Mutants of a nanobody designed against a Bifidobacterium monooxygenase

The target was an antibiotic biosynthesis monooxygenase from Bifidobacterium, modelled with this sequence: MQVIYATVHVKDENKTEFVRIMTELVTKSAAEPGCAGYNLLQREDDPNEFAFVEFWPTEEAHTAHCDTEHFQTLFPQACALIEGEVEGIISNVLV

The starting nanobody, numbered sequentially along its chain, was: EVQLVESGGGLVKPGGSLRLSCAASGFILGLYPMAWFRQAPGKEREFVSKITVYNKKKYADSVKGRFTISRDNAKNSLYLQMNSLRAEDTAVYYCARTTYVDGGIGYIWGQGTLVTVSS

The predicted pose of the binder on its target:
């Protein structure tokens, strides 16, 4: 089980649209047979910082996710609204 | 039509440097995990480096600290900076896009670019 964790910063003027796009992406991604979890988080003490937390049982499952229409269309739209680039940390579930 | 075109290969002396480029067309490079592989004469194709959609970079142990993978989404291009080159780095280098096939991970390959490290 691999976890992808990525933080992004979104300016105030972009937050409403970012959350709208991400709501659809999260909803469709969580419905994928290979997805074990997918959430958008908002930092409690910095509402402009968001995190993607994704749970993929296999690398194949994440590869299939990248091929989906919802990822290919919605992820670029979300990325256009963040400051900088998305950088993720990949971890294995230990416990 | 999905295509990957490598360039930047050539002849270089040991200790030298080369930068390989891979121009992608028919897809958005930044939306797929991308990789470099290499194949020396008479050997199987081996993993060199990959970069995930979230910019996590991985390297084969034999190239760590000498090679750097990167991409430029505006140019739809992938790069491999190769420093401190050694004779054992001589190979055809392939750009690859990951794809899901038959319940596993497959690759779409470029044509390759030859790197020769020799005195």
């Amino acid at each position: 089980m691999q976890v992808i964790y990525a933080t992004v910063h979104v300016k105030d003027e972009n937050k409403t649209e970012f959350v709208r796009i991400m709501t659809e992406l999260v909803t469709k991604s969580a419905a994928e047979p290979g997805c074990a979890g997918y959430n958008l988080l908002q930092r409690e003490d910095d509402p402009n910082e968001f995190a993607f937390v994704e749970f993929w049982p296999t690398e194949e499952a994440h590869t299939a996710h990248c091929d989906t229409e919802h990822f290919q269309t919605l992820f670029p739209q979300a990325c256009a609204l963040i400051e900088g680039e998305v950088e993720g940390i990949i971890s294995n579930v230990l416990v | 039509e999905v295509q990957l075109v490598e360039s930047g290969g050539g002849l270089v002396k040991p200790g030298g440097s080369l930068r390989l480029s891979c121009a992608a067309s028919g897809f958005i490079l930044g939306l797929y995990p991308m990789a470099w592989f290499r194949q020396a004469p008479g050997k199987e194709r081996e993993f060199v480096s990959k970069i995930t959609v979230y910019n996590k970079k991985k390297y084969a142990d034999s190239v760590k600290g000498r090679f750097t993978i990167s991409r430029d989404n505006a140019k739809n291009s992938l790069y491999l900076q190769m420093n401190s080159l050694r004779a054992e780095d001589t190979a055809v280098y392939y750009c690859a896009r990951t794809t899901y096939v038959d319940g596993g991970i497959g690759y779409i390959w470029g044509q390759g670019t030859l790197v020769t490290v020799s005195s």

All structures and binding outcomes reported here were predicted by computation, and none was measured.

The first mutant, with alanine in place of Lys56 in the nanobody's CDR2, was predicted to bind more tightly than the starting design and became the incumbent, the best design so far. Both side chains lay against target Ile90, so the gain may have come from removing a charge beside a hydrophobic residue. Nanobody Val53 lost its contact with target Phe75.

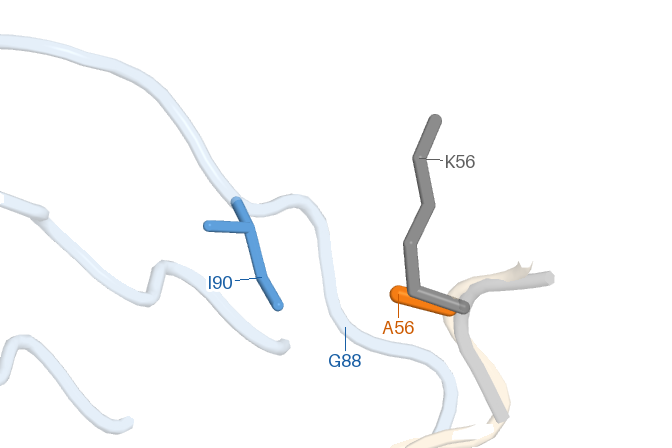
Alanine (orange, new) in place of Lys56 (gray, old), with target Gly88 and Ile90 (blue). Throughout, dashed lines are the polar contacts of just the one model drawn; some don't hold up in repeat predictions, and the text doesn't count them.

Phenylalanine in place of Gly30, in CDR1, tightened predicted binding and was carried forward. Glycine had made no stable contact, whereas the ring rested against target Phe75, Pro76 and Cys79, probably covering a hydrophobic patch of helix. Elsewhere, nanobody framework residue Arg71 gained a salt bridge to target Glu85, and nanobody Asn55 lost hydrogen bonds to target Glu85 and the Val86 backbone.

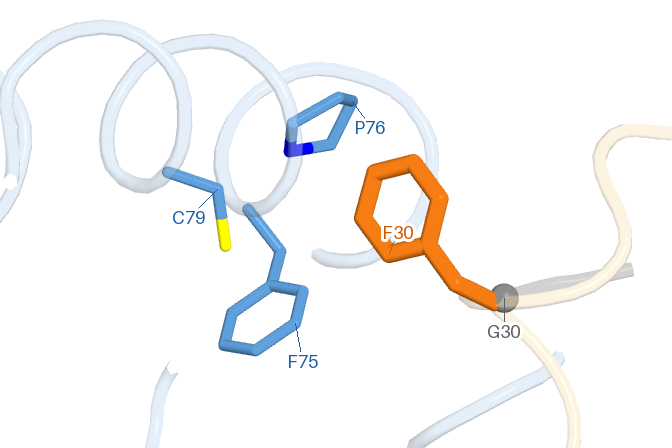
Phenylalanine in place of Gly30, with target Phe75, Pro76 and Cys79.

A mutant with arginine in place of Tyr54, in CDR2, was predicted to bind far more weakly and was discarded. Tyrosine had packed against target Ile4 and His62, hydrogen-bonded to Glu54 and His62, and paired its backbone with that of Gly88. The arginine mutant could not be positioned reliably, suggesting that a flexible, charged side chain was a poor substitute for a rigid ring with a polar tip.

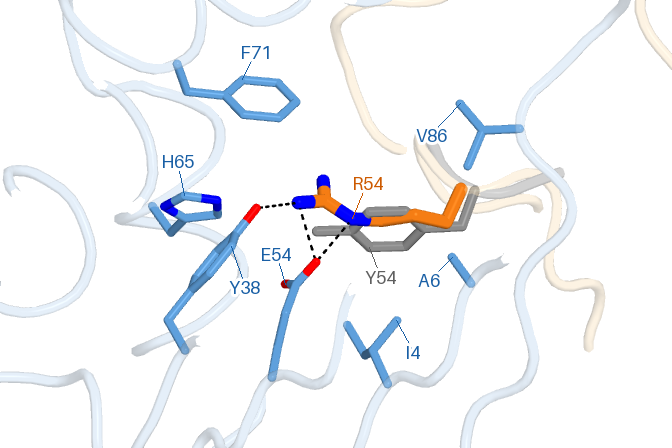
Arginine in place of Tyr54, with target residues including Ile4, Glu54, Phe71 and Val86.

With arginine in place of Lys50, also in CDR2, predicted binding was about the same, and the incumbent stood. Lysine had formed a salt bridge with target Glu59, while arginine only grazed target Ile90. Keeping the charge thus did not preserve the ion pair, whose loss apparently cost little.

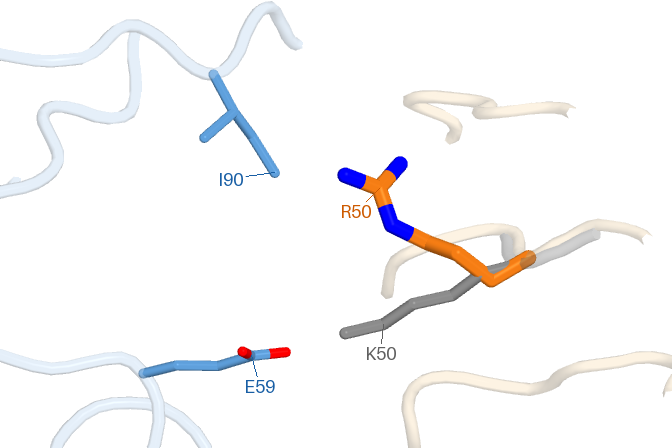
Arginine in place of Lys50, with target Glu59 and Ile90.

Aspartate in place of Asn55, in CDR2, gave a mutant predicted to bind more weakly, so asparagine stayed. The neutral amide had touched and hydrogen-bonded to target Glu87. Aspartate put a negative charge beside that glutamate, making repulsion a likely cause. Nanobody Phe30 also lost contact with target Cys79, and nanobody Arg71 lost its salt bridge to target Glu85.

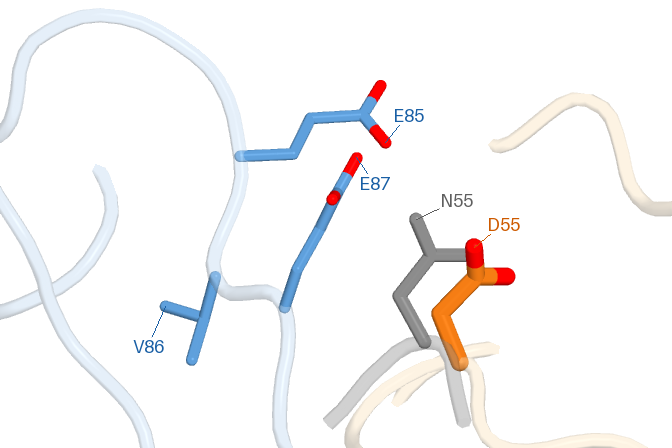
Aspartate in place of Asn55, with target Glu85, Val86 and Glu87.

In CDR3, histidine in place of Gly104 left predicted binding essentially unchanged and was not kept. Both residues only brushed target Glu60, so the added side chain seemed to find nothing useful to engage.

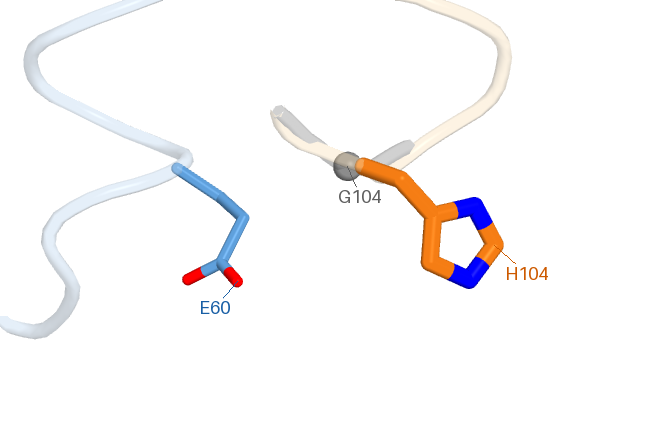
Histidine in place of Gly104, with target Glu60.

The mutant with leucine in place of Asn55 was predicted to bind about as tightly as the incumbent, which was retained. Leucine exchanged the hydrogen bond to target Glu87 for packing against Glu85 and Glu87. Among other shifts, nanobody Asn73 gained a hydrogen bond to target Glu85, while nanobody Tyr54 lost one to target His62. Set beside the aspartate result, this suggested that avoiding negative charge at position 55 mattered more than hydrogen bonding.

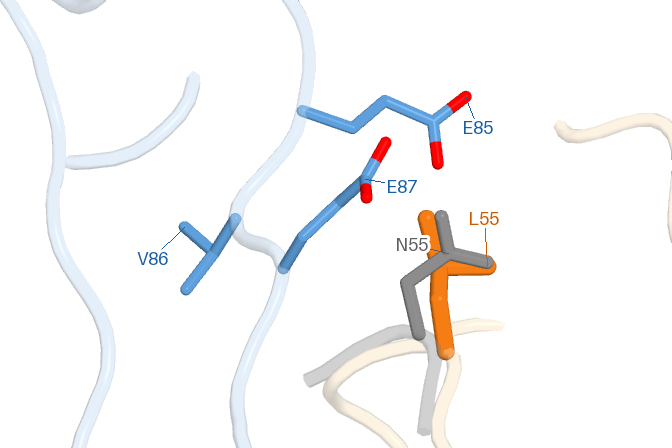
Leucine in place of Asn55, with target Glu85, Val86 and Glu87.

Histidine in place of Thr99, in CDR3, made no appreciable difference to predicted binding and was set aside. Threonine had hydrogen-bonded to target Asp67, whereas histidine only skimmed Thr63 and Asp67. The bond may have been worth little, as is common where water can take a partner's place.

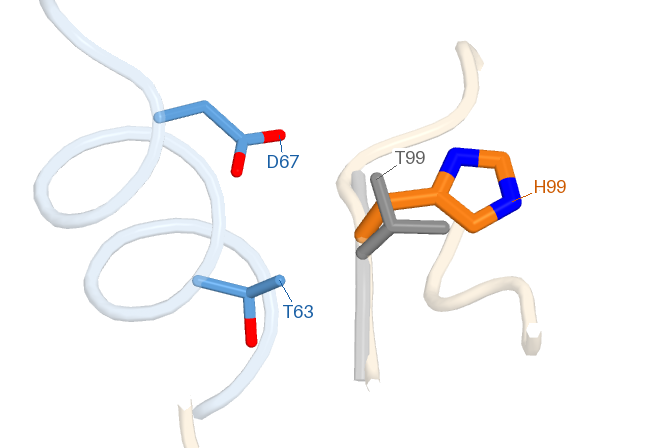
Histidine in place of Thr99, with target Thr63 and Asp67.

With phenylalanine in place of Tyr100, in CDR3, the nanobody was predicted to bind much as before, and tyrosine stayed. Both rings lay against target Glu60, Thr63 and Ala64, so the hydroxyl appeared dispensable. The backbone hydrogen bond from position 100 to target Asp67 disappeared, while nanobody Tyr32 gained a hydrogen bond to that aspartate.

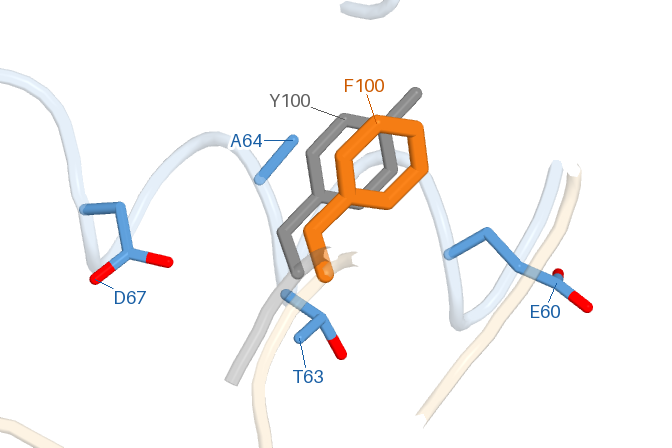
Phenylalanine in place of Tyr100, with target Glu60, Thr63, Ala64 and Asp67.

Leucine in place of Ala56, in CDR2, roughly matched the incumbent in predicted binding and was not adopted. Leucine contacted target Ile90 as alanine had. Around target Asp67, nanobody Arg97 gained a salt bridge and Tyr32 a hydrogen bond, while Thr99 lost its bond. Since a larger side chain was tolerated, the original lysine's drawback was more plausibly charge than bulk.

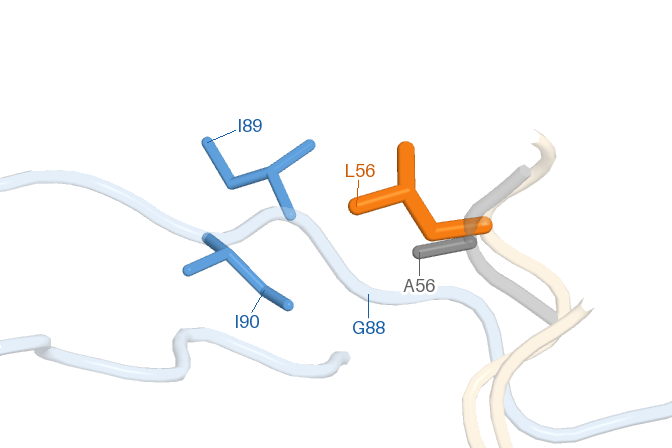
Leucine in place of Ala56, with target Gly88, Ile89 and Ile90.

A mutant carrying valine in place of Phe30, in CDR1, was predicted to bind more weakly and was dropped. Valine kept none of the ring's contacts with target Phe75, Pro76 and Cys79, and other losses included the salt bridge from nanobody Arg71 to target Glu85. Although hydrophobic, valine was probably too short to reach the patch, as glycine had been.

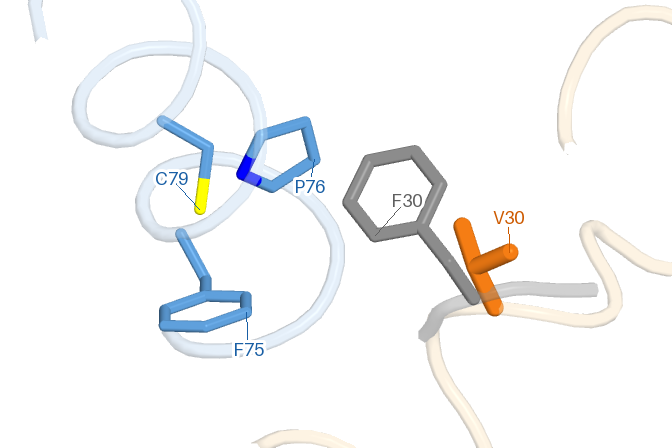
Valine in place of Phe30, with target Phe75, Pro76 and Cys79.

Serine in place of Tyr32, in CDR1, produced a mutant that was predicted to bind more tightly and became the incumbent. Tyrosine had packed against and hydrogen-bonded to target Gln72, which serine hardly reached. Nanobody Phe30 and Ile105 also lost contact with target Cys79 and Thr63, respectively. These losses did not explain the improvement.

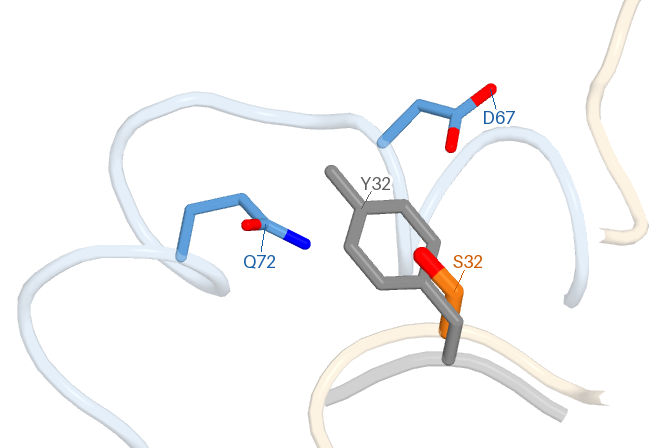
Serine in place of Tyr32, with target Asp67 and Gln72.

Asparagine in place of Tyr100 had little effect on predicted binding, and the incumbent remained. Asparagine gave up the contact with target Glu60 but kept those with Thr63 and Ala64, along with the backbone hydrogen bond to Asp67. Nanobody Ile105 regained contact with target Thr63. An aromatic ring therefore seemed unnecessary at this CDR3 position.

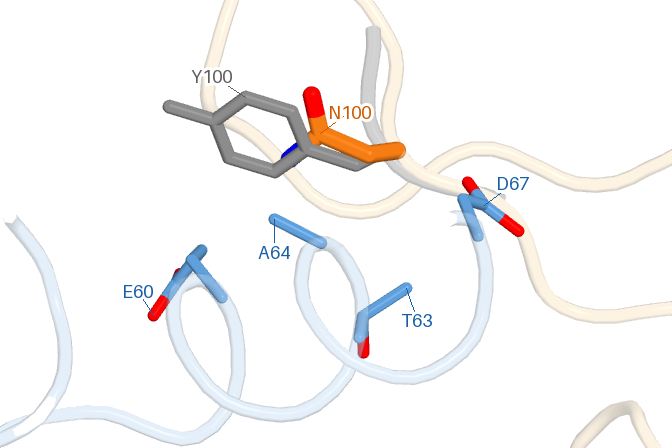
Asparagine in place of Tyr100, with target Glu60, Thr63, Ala64 and Asp67.

The mutant with alanine in place of Tyr100 was predicted to bind about as tightly as the incumbent and did not replace it. Alanine still met target Thr63 and Ala64, and its backbone still bonded to Asp67, although the Glu60 contact was lost. Whatever this position contributed probably came from atoms in or near the main chain.

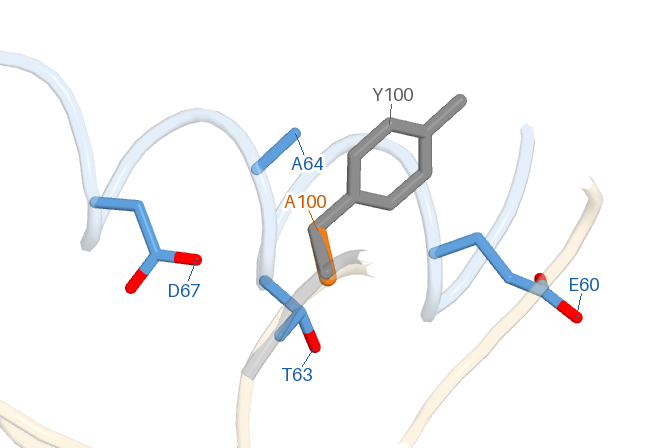
Alanine in place of Tyr100, with target Glu60, Thr63, Ala64 and Asp67.

With isoleucine in place of Thr98, in CDR3, predicted binding held level, and the change was not kept. Threonine had made only glancing contact with target Thr63 and Asp67, and isoleucine did so with Thr63 alone, consistent with a peripheral position.

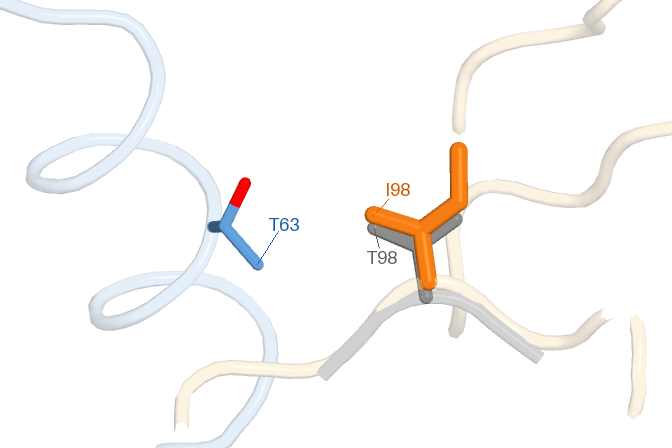
Isoleucine in place of Thr98, with target Thr63.

In CDR2, asparagine in place of Thr52 was about neutral for predicted binding, so threonine stayed. Threonine had sat against target Ile90, whereas asparagine scarcely touched it, implying that this contact contributed little.

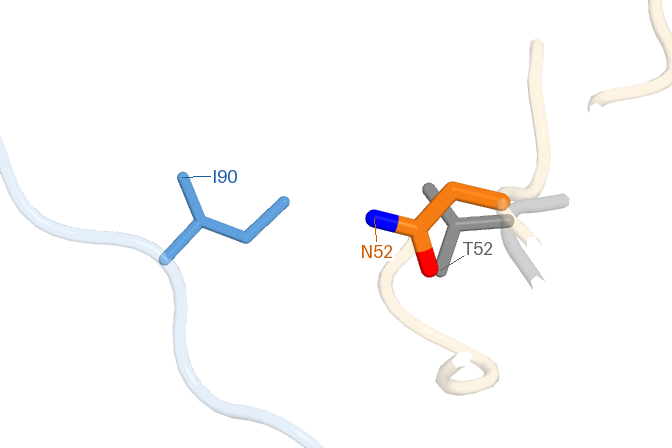
Asparagine in place of Thr52, with target Ile90.

With alanine in place of Leu31, in CDR1, the nanobody was predicted to bind more tightly, and the change was carried forward. Leucine had contacted target Phe71, Gln72, Phe75 and Pro76, while alanine kept only the backbone hydrogen bond to Gln72. However, nanobody Ile28, Phe30 and Val53 gained contacts with target Pro76, Cys79 and Phe75, respectively, though nanobody Asn55 no longer packed against target Glu87. The smaller side chain may have let its neighbours settle onto the hydrophobic patch.

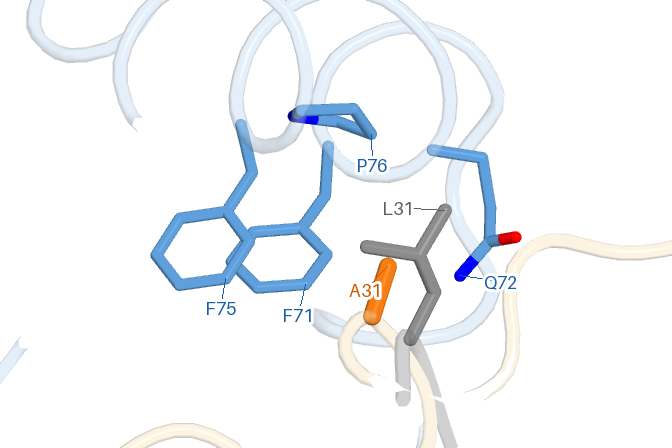
Alanine in place of Leu31, with target Phe71, Gln72, Phe75 and Pro76.

Isoleucine in place of Thr99, in CDR3, left predicted binding about where it was and was not adopted. The hydrogen bond to target Asp67 gave way to marginal contact with Thr63 and Asp67. As with histidine at this position, the bond appeared expendable.

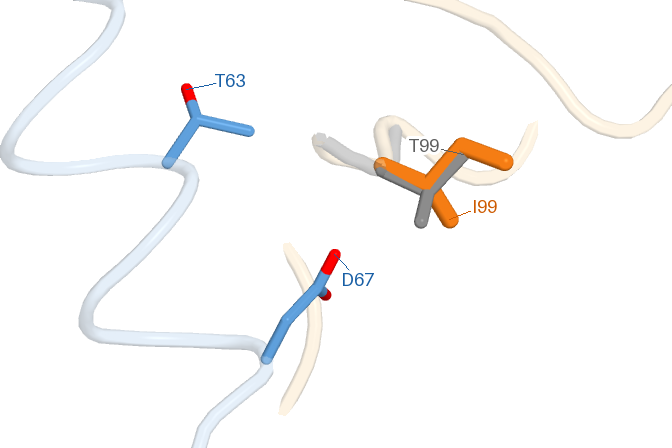
Isoleucine in place of Thr99, with target Thr63 and Asp67.

The best design overall combined phenylalanine in place of Gly30, alanine in place of Leu31, serine in place of Tyr32 and alanine in place of Lys56. It was predicted to bind far more tightly than the starting nanobody, and its interface was modelled with confidence.

Its sequence was: EVQLVESGGGLVKPGGSLRLSCAASGFILFASPMAWFRQAPGKEREFVSKITVYNAKKYADSVKGRFTISRDNAKNSLYLQMNSLRAEDTAVYYCARTTYVDGGIGYIWGQGTLVTVSS

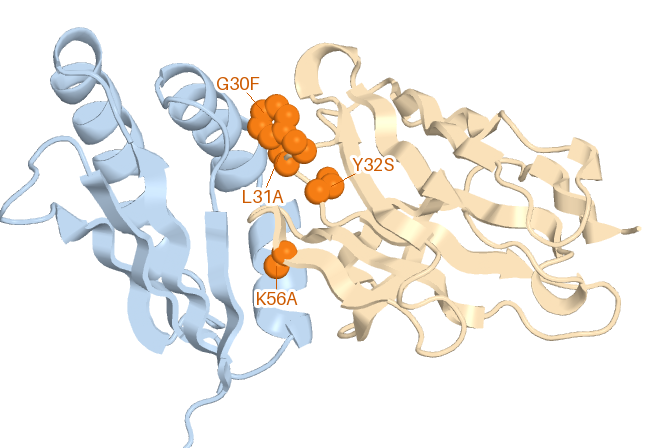
The whole final complex, with the target in pale blue, the nanobody in pale orange and side chains that differ from the start as orange spheres.

Against this target, the predictions favored an interface carried by two aromatic residues of the nanobody. Tyr54 packed against target Ile4, His62 and Gly88 and hydrogen-bonded to Glu54, His62 and the Gly88 backbone. Phe30 reached the hydrophobic patch of target Phe75, Pro76 and Cys79, supported by nanobody Ile28 and Val53. Beside that ring, small residues were favored at nanobody positions 31 and 32, even though they made fewer contacts themselves. Uncharged side chains suited position 55 (asparagine or leucine), next to target Glu87, and position 56 (alanine or leucine), against target Ile90.

The predictions were largely indifferent to the changes tried at nanobody positions 50 and 52 and in CDR3, even when a salt bridge or hydrogen bond was lost. They disfavored a short side chain at position 30, arginine at 54, a negative charge at 55 and lysine at 56.